Biochemist: The target is a CBS domain-containing protein from unclassified Candidatus Altiarchaeales, and the binder is a 68-residue minibinder.

Target sequence: MADVKDVMVEDVITVDSKDTVLKAAELMSDYDVGCLVVEDGDEAAGVITESDVISKVVVRRKDPRITKVKEVMSSPLVTIHPLTSLEGAVEVFNETGYKRLAVSSGESLEGILSIEDLITEETRFIQVLERYIEILKSKNY

Starting binder sequence: QKEKLEEVIKIKKEAVRRLYKRLKDLNEASSSDDADDDKGGGKTFRDILDLMLLTLKLAKELEELLSQ

Modelled complex:
């Protein structure tokens, strides 16, 4: 029943691959997100996370004012269709080994799907169903 | 039927609990110097994916039971 579009995160913040890590960190801070999609031209080329900034820039004593996002991003960013089934998405996670997938129908980035988003959705499903069953029990006395 | 629903929910809850545990394990393992933060792989990652497929199968079974 549910497809990727029902679970994906749509409010994606982007940064250009040639932007500095400082710009990426500023975007993460300003929008209160831990992950940005990295664009190269018109395409989603990768992701950069707070962990990347810490482990690959700060700990390595690199200067974020001149280090480019493309130097530290995780790439490539594999794309799936928003109408892909959730089972289909799991197969793509398995095939690629990536923890995040871009979502697009071909024109533009529509969202990002993570393994954590899938787990959250399954938890929400359980909670809704348990509430439904409790309502049925209260009506039956 | 109602008893079957409760049984399947119990199994799904345990699967989700295991998913969260495995996810925590995966995140702790990715703190190495050479870690690609977005790259999974290995047994823990595959265990997560297997458990995820199980939870999706159980969700489908629950939907079928509810439609009766």
């Amino acid at each position: 029943m549910a497809d990727v579009k029902d679970v994906m995160v749509e409010d994606v913040i982007t940064v250009d691959s040639k932007d500095t890590v400082l710009k990426a960190a500023e975007l993460m801070s300003d929008y209160d997100v831990g992950c940005l999609v990295v664009e190269d031209g018109d395409e989603a080329a990768g992701v950069i996370t707070e962990s990347d900034v810490i482990s690959k820039v700060v700990v390595r004593r690199k200067d974020p004012r001149i280090t480019k996002v493309k130097e530290v991003m995780s790439s490539p960013l594999v794309t799936i269709h928003p109408l892909t089934s959730l089972e289909g998405a799991v197969e793509v996670f398995n095939e690629t080994g990536y923890k995040r997938l871009a979502v697009s129908s071909g024109e533009s980035l529509e969202g990002i799907l993570s393994i954590e988003d899938l787990i959250t959705e399954e938890t929400r499903f359980i909670q809704v169903l348990e509430r439904y069953i409790e309502i049925l029990k209260s009506k039956n006395y | 039927q109602k008893e079957k629903l409760e049984e399947v929910i119990k199994i799904k809850k345990e699967a989700v609990r295991r998913l969260y545990k495995r996810l925590k394990d995966l995140n702790e393992a990715s703190s190495s110097d050479d870690a690609d933060d977005d790259k999974g792989g290995g047994k823990t990652f595959r265990d997560i994916l297997d458990l995820m497929l199980l939870t999706l199968k159980l969700a489908k079974e629950l939907e079928e039971l509810l439609s009766q």

Where do they meet?

Structural biologist: Two binder helices lie against a largely hydrophobic, helical face of the target, while the loop between them reaches a more polar patch. All structures and outcomes here are computed rather than measured, so real binding may differ.

Biochemist: The first trial is I9L, in the binder's first helix. How does it fare?

Structural biologist: It ranks higher and becomes the current lead. Ile9 touches target Leu129 and Glu130; leucine keeps both and also reaches Ile126. Elsewhere, binder Glu63 gains contact with target Phe125. Branching farther from the backbone may fit this surface better.

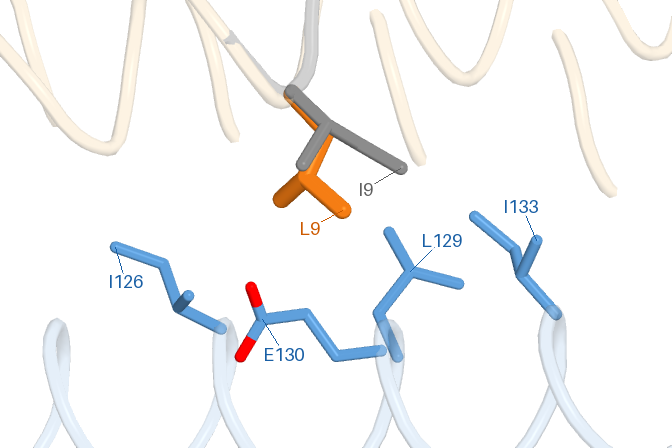
The I9L edit, with the old side chain gray, the new one orange, and target Ile126, Leu129, Glu130 and Ile133 blue. Each close-up shows one of several predicted models, with close polar atoms joined by dashes; the text goes by what most predictions agree on, which may be fewer bonds.

Biochemist: What about L19A, farther along that helix?

Structural biologist: That is a large predicted loss. Leu19 rests against target Ile119, and alanine is probably too short to cover that hydrophobic side chain. The variant has no reliably predicted placement, so its contacts are unknown.

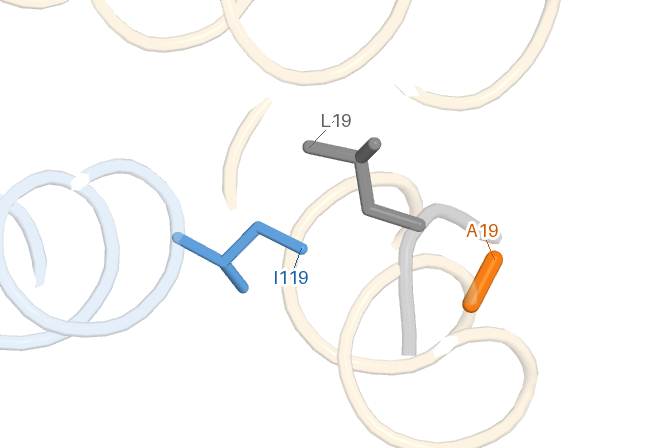
The L19A variant laid onto the earlier design's pose, beside target Ile119.

Biochemist: And E6Y?

Structural biologist: The ranking hardly moves, so Glu6 stays. Both side chains touch target Ile133, but tyrosine gives up the salt bridge to Lys137, which suggests that this charge pair is dispensable.

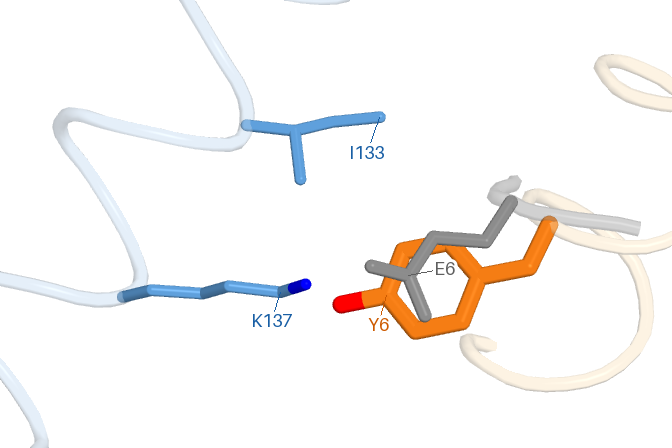
The E6Y edit with target Ile133 and Lys137.

Biochemist: Back at position 9, what does L9V do?

Structural biologist: It ranks lower, and Leu9 is kept. Valine retains target Leu129 and picks up Ile133, but loses Ile126 and Glu130. Like isoleucine, it branches close to the backbone, so leucine's shape may matter as well as its hydrophobicity.

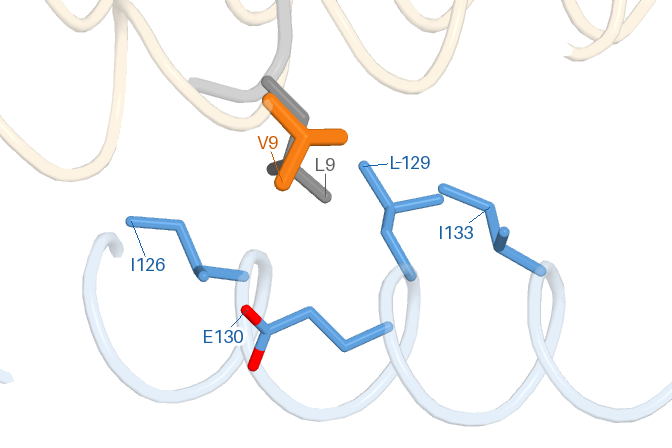
The L9V edit among target Ile126, Leu129, Glu130 and Ile133.

Biochemist: How does L49K, in the second helix, compare?

Structural biologist: It ranks far below the current lead. Leu49 nestles against target Val90, Phe93 and Asn94. The lysine variant cannot be placed with confidence; a likely reason is the cost of burying a charge in this mostly nonpolar patch.

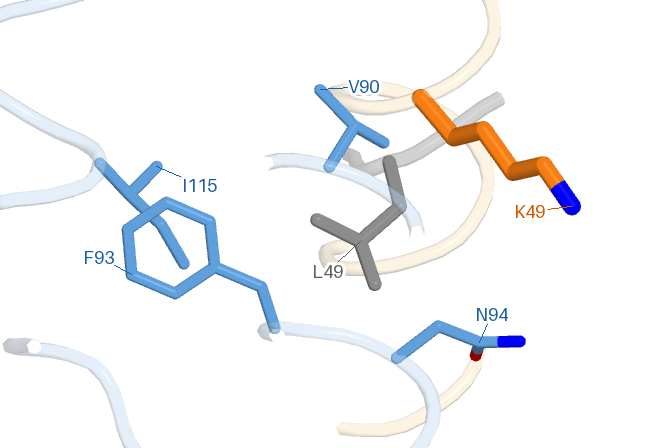
The L49K variant laid onto the earlier design's pose, with target Val90, Phe93, Asn94 and Ile115.

Biochemist: What happens with Y20Q, in the first helix?

Structural biologist: It comes out about level and is not adopted. Tyr20 leans on target Ile119 and hydrogen-bonds to Thr123, whereas glutamine only grazes them. The ring apparently adds little here.

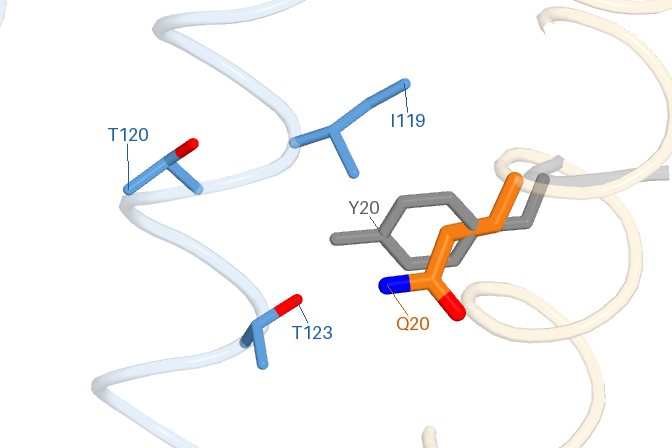
The Y20Q edit near target Ile119, Thr120 and Thr123.

Biochemist: And K12Y, on the same helix?

Structural biologist: This is a predicted gain, making I9L/K12Y the current lead. Lys12 forms a salt bridge with target Glu122 and touches Phe125 and Ile126. Tyrosine keeps those hydrophobic neighbours while lying against Glu122 and hydrogen-bonding to it. Its ring plausibly covers the nonpolar surface better while still offering the acid a polar partner. Other shifts may contribute: binder Leu5 meets target Tyr132 and binder Met52 meets target Ile115, although binder Tyr20 loses its hydrogen bond.

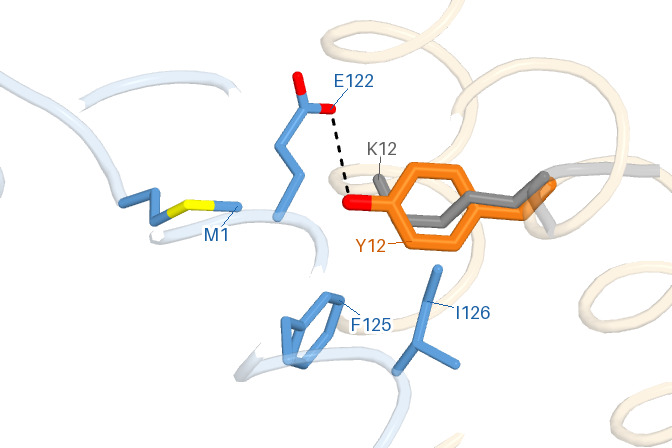
The K12Y edit with target Met1, Glu122, Phe125 and Ile126.

Biochemist: What does Y20K do?

Structural biologist: There is no clear change, so Tyr20 remains. In the current lead, tyrosine contacts only target Ile119. Lysine keeps that contact and hydrogen-bonds to Thr123, again suggesting that this bond matters little.

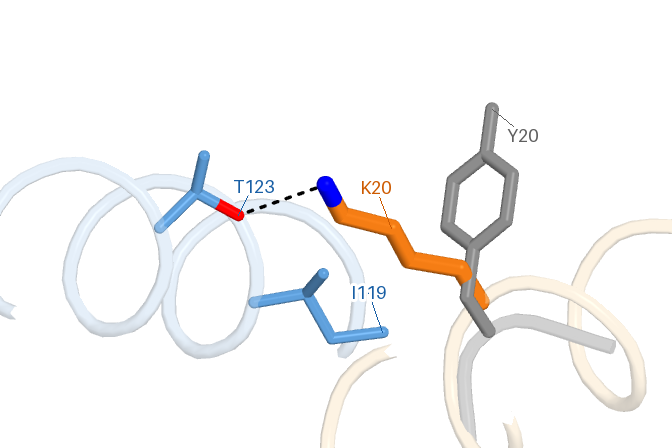
The Y20K edit beside target Ile119 and Thr123.

Biochemist: How about L56M, in the second helix?

Structural biologist: Methionine brings a predicted loss. It retains leucine's contacts with target Leu86 and Glu87 and adds Val90. However, among other shifts, binder Met52 loses target Ile119 and binder Leu53 loses target Glu87. The longer, more flexible chain may disturb its neighbours' fit.

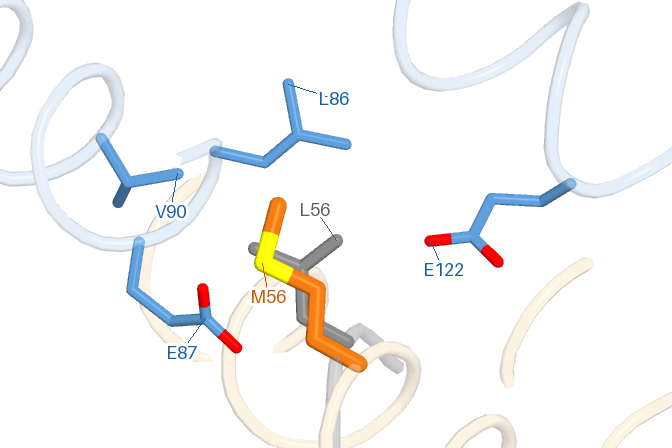
The L56M edit with target Leu86, Glu87, Val90 and Glu122.

Biochemist: And E63L, farther down that helix?

Structural biologist: It ranks about the same, and Glu63 stays. Either side chain touches target Phe125, and the more hydrophobic one finds no new partner.

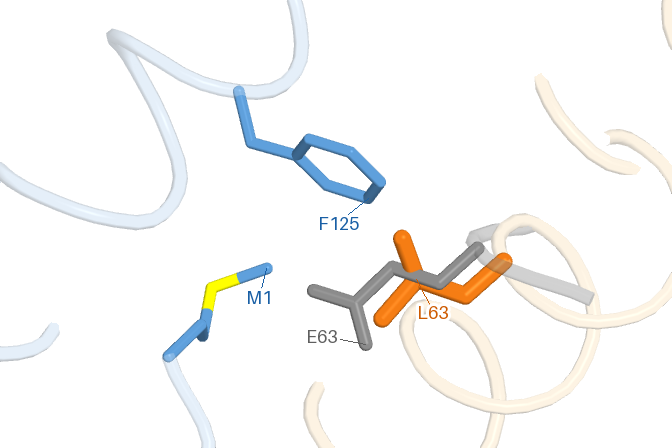
The E63L edit near target Met1 and Phe125.

Biochemist: In the binder's loop, what comes of D36H?

Structural biologist: Neither a predicted gain nor a loss, so the current lead stands. Asp36 hydrogen-bonds to target Ser74, while histidine merely brushes target Lys56. Binder Asp37 also loses its contacts with target Thr49 and Ser51, but escapes the like charge of target Asp52. These effects may offset each other.

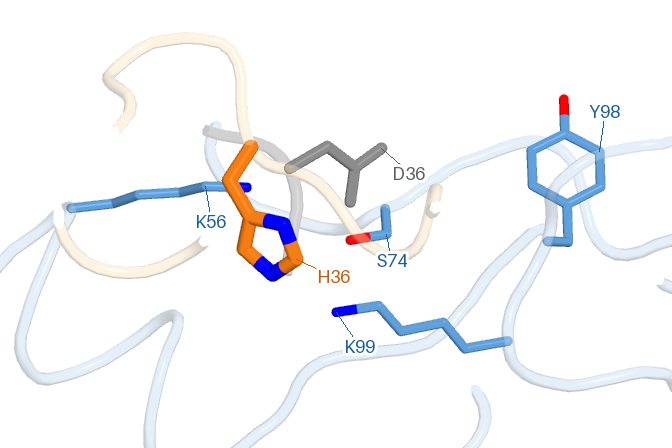
The D36H edit with target Lys56, Ser74, Tyr98 and Lys99.

Biochemist: What about D34Q, nearby?

Structural biologist: It roughly ties with the current lead and is set aside. Asp34 has no consistent partner, whereas glutamine hydrogen-bonds to target Arg60. That bond may do little more than replace bonds to water.

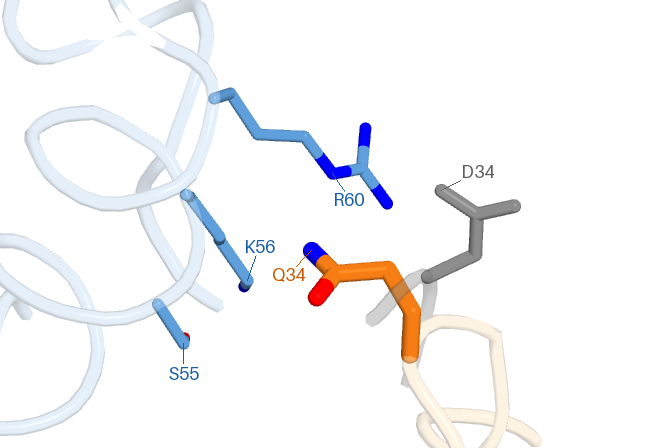
The D34Q edit near target Ser55, Lys56 and Arg60.

Biochemist: Returning to the first helix, how does Y12R rank?

Structural biologist: Far lower, so Tyr12 is kept. Arginine still touches target Phe125 and Ile126 and, like the original lysine, forms a salt bridge with Glu122. But binder Leu5 loses target Tyr132, binder Met52 loses target Ile115, and binder Thr55 loses its hydrogen bond to target Glu122. With both positive residues ranking below tyrosine, this site seems to prefer an aromatic ring to a charge pair.

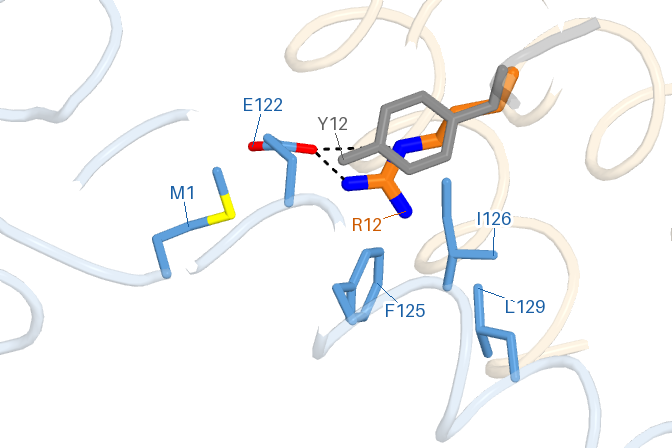
The Y12R edit among target Met1, Glu122, Phe125, Ile126 and Leu129.

Biochemist: What does D33P do in the loop?

Structural biologist: The ranking is essentially unchanged, and the edit is dropped. Asp33 only skims target Val59 and Arg60, and proline makes no lasting contact. The loop seems to tolerate a stiffer backbone here.

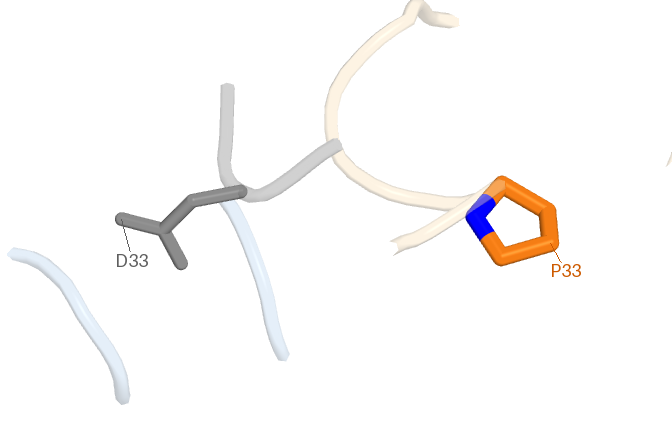
The D33P edit, with the old binder laid onto the new pose and no target residue close enough to draw.

Biochemist: And D33K?

Structural biologist: It also ranks about level, leaving Asp33 in place. Lysine trades those faint contacts for no stable partner, so the charge at this position appears unimportant.

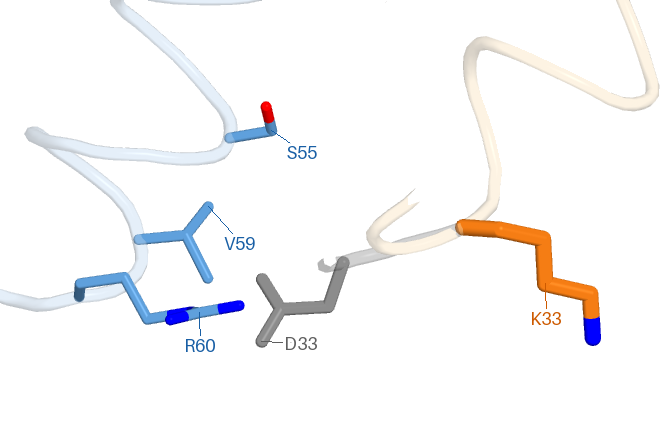
The D33K edit with target Ser55, Val59 and Arg60.

Biochemist: How does D37P fare?

Structural biologist: It makes little difference to the ranking and is not carried forward. Proline loses aspartate's hydrogen bonds to target Thr49 and Ser51, but removes a negative charge near target Asp52 and keeps the backbone hydrogen bond to target Lys99. Reduced repulsion may balance the lost bonds.

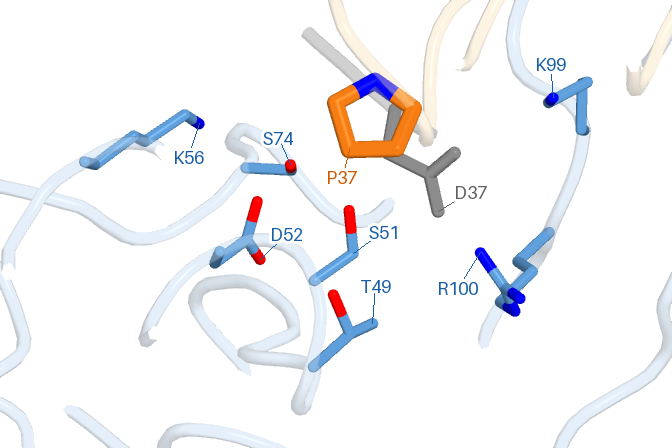
The D37P edit with target Thr49, Ser51, Asp52, Lys56, Ser74, Lys99 and Arg100.

Biochemist: Which design ranks highest overall?

Structural biologist: I9L/K12Y, which ranks far above the start and has a confidently predicted interface.

Final binder sequence: QKEKLEEVLKIYKEAVRRLYKRLKDLNEASSSDDADDDKGGGKTFRDILDLMLLTLKLAKELEELLSQ

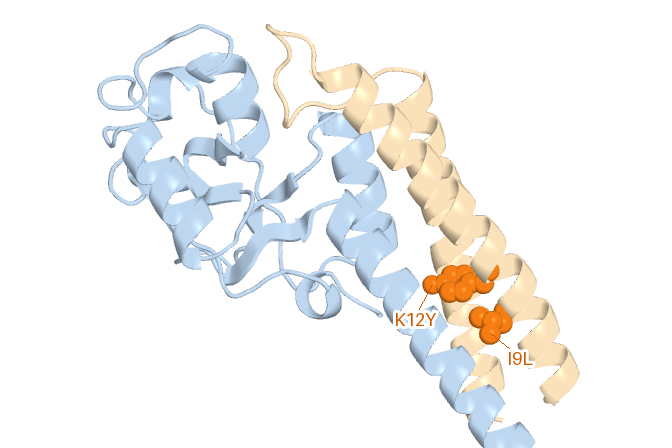
The whole final complex, with the target pale blue, the binder pale orange and the I9L/K12Y side chains as orange spheres.

Biochemist: So what does this target want from a binder?

Structural biologist: The predictions favor well-fitted hydrophobic side chains on both helices. On the first, that means leucine at 9 against target Leu129, tyrosine at 12 against target Glu122, Phe125 and Ile126, and leucine at 19 over target Ile119. On the second, they favor leucine at 49 against target Val90 and Phe93, and at 56 beside target Leu86.

Binder Phe45 and Met52 extend the modelled hydrophobic surface, and binder Asp38 forms a salt bridge with target Arg100, but no trial tests them. Binder positions 6, 20, 33, 34, 36, 37 and 63 tolerate the edits tried, without a predicted gain. The predictions favor avoiding valine or isoleucine at 9, a positive charge at 12 or 49, alanine at 19 and methionine at 56.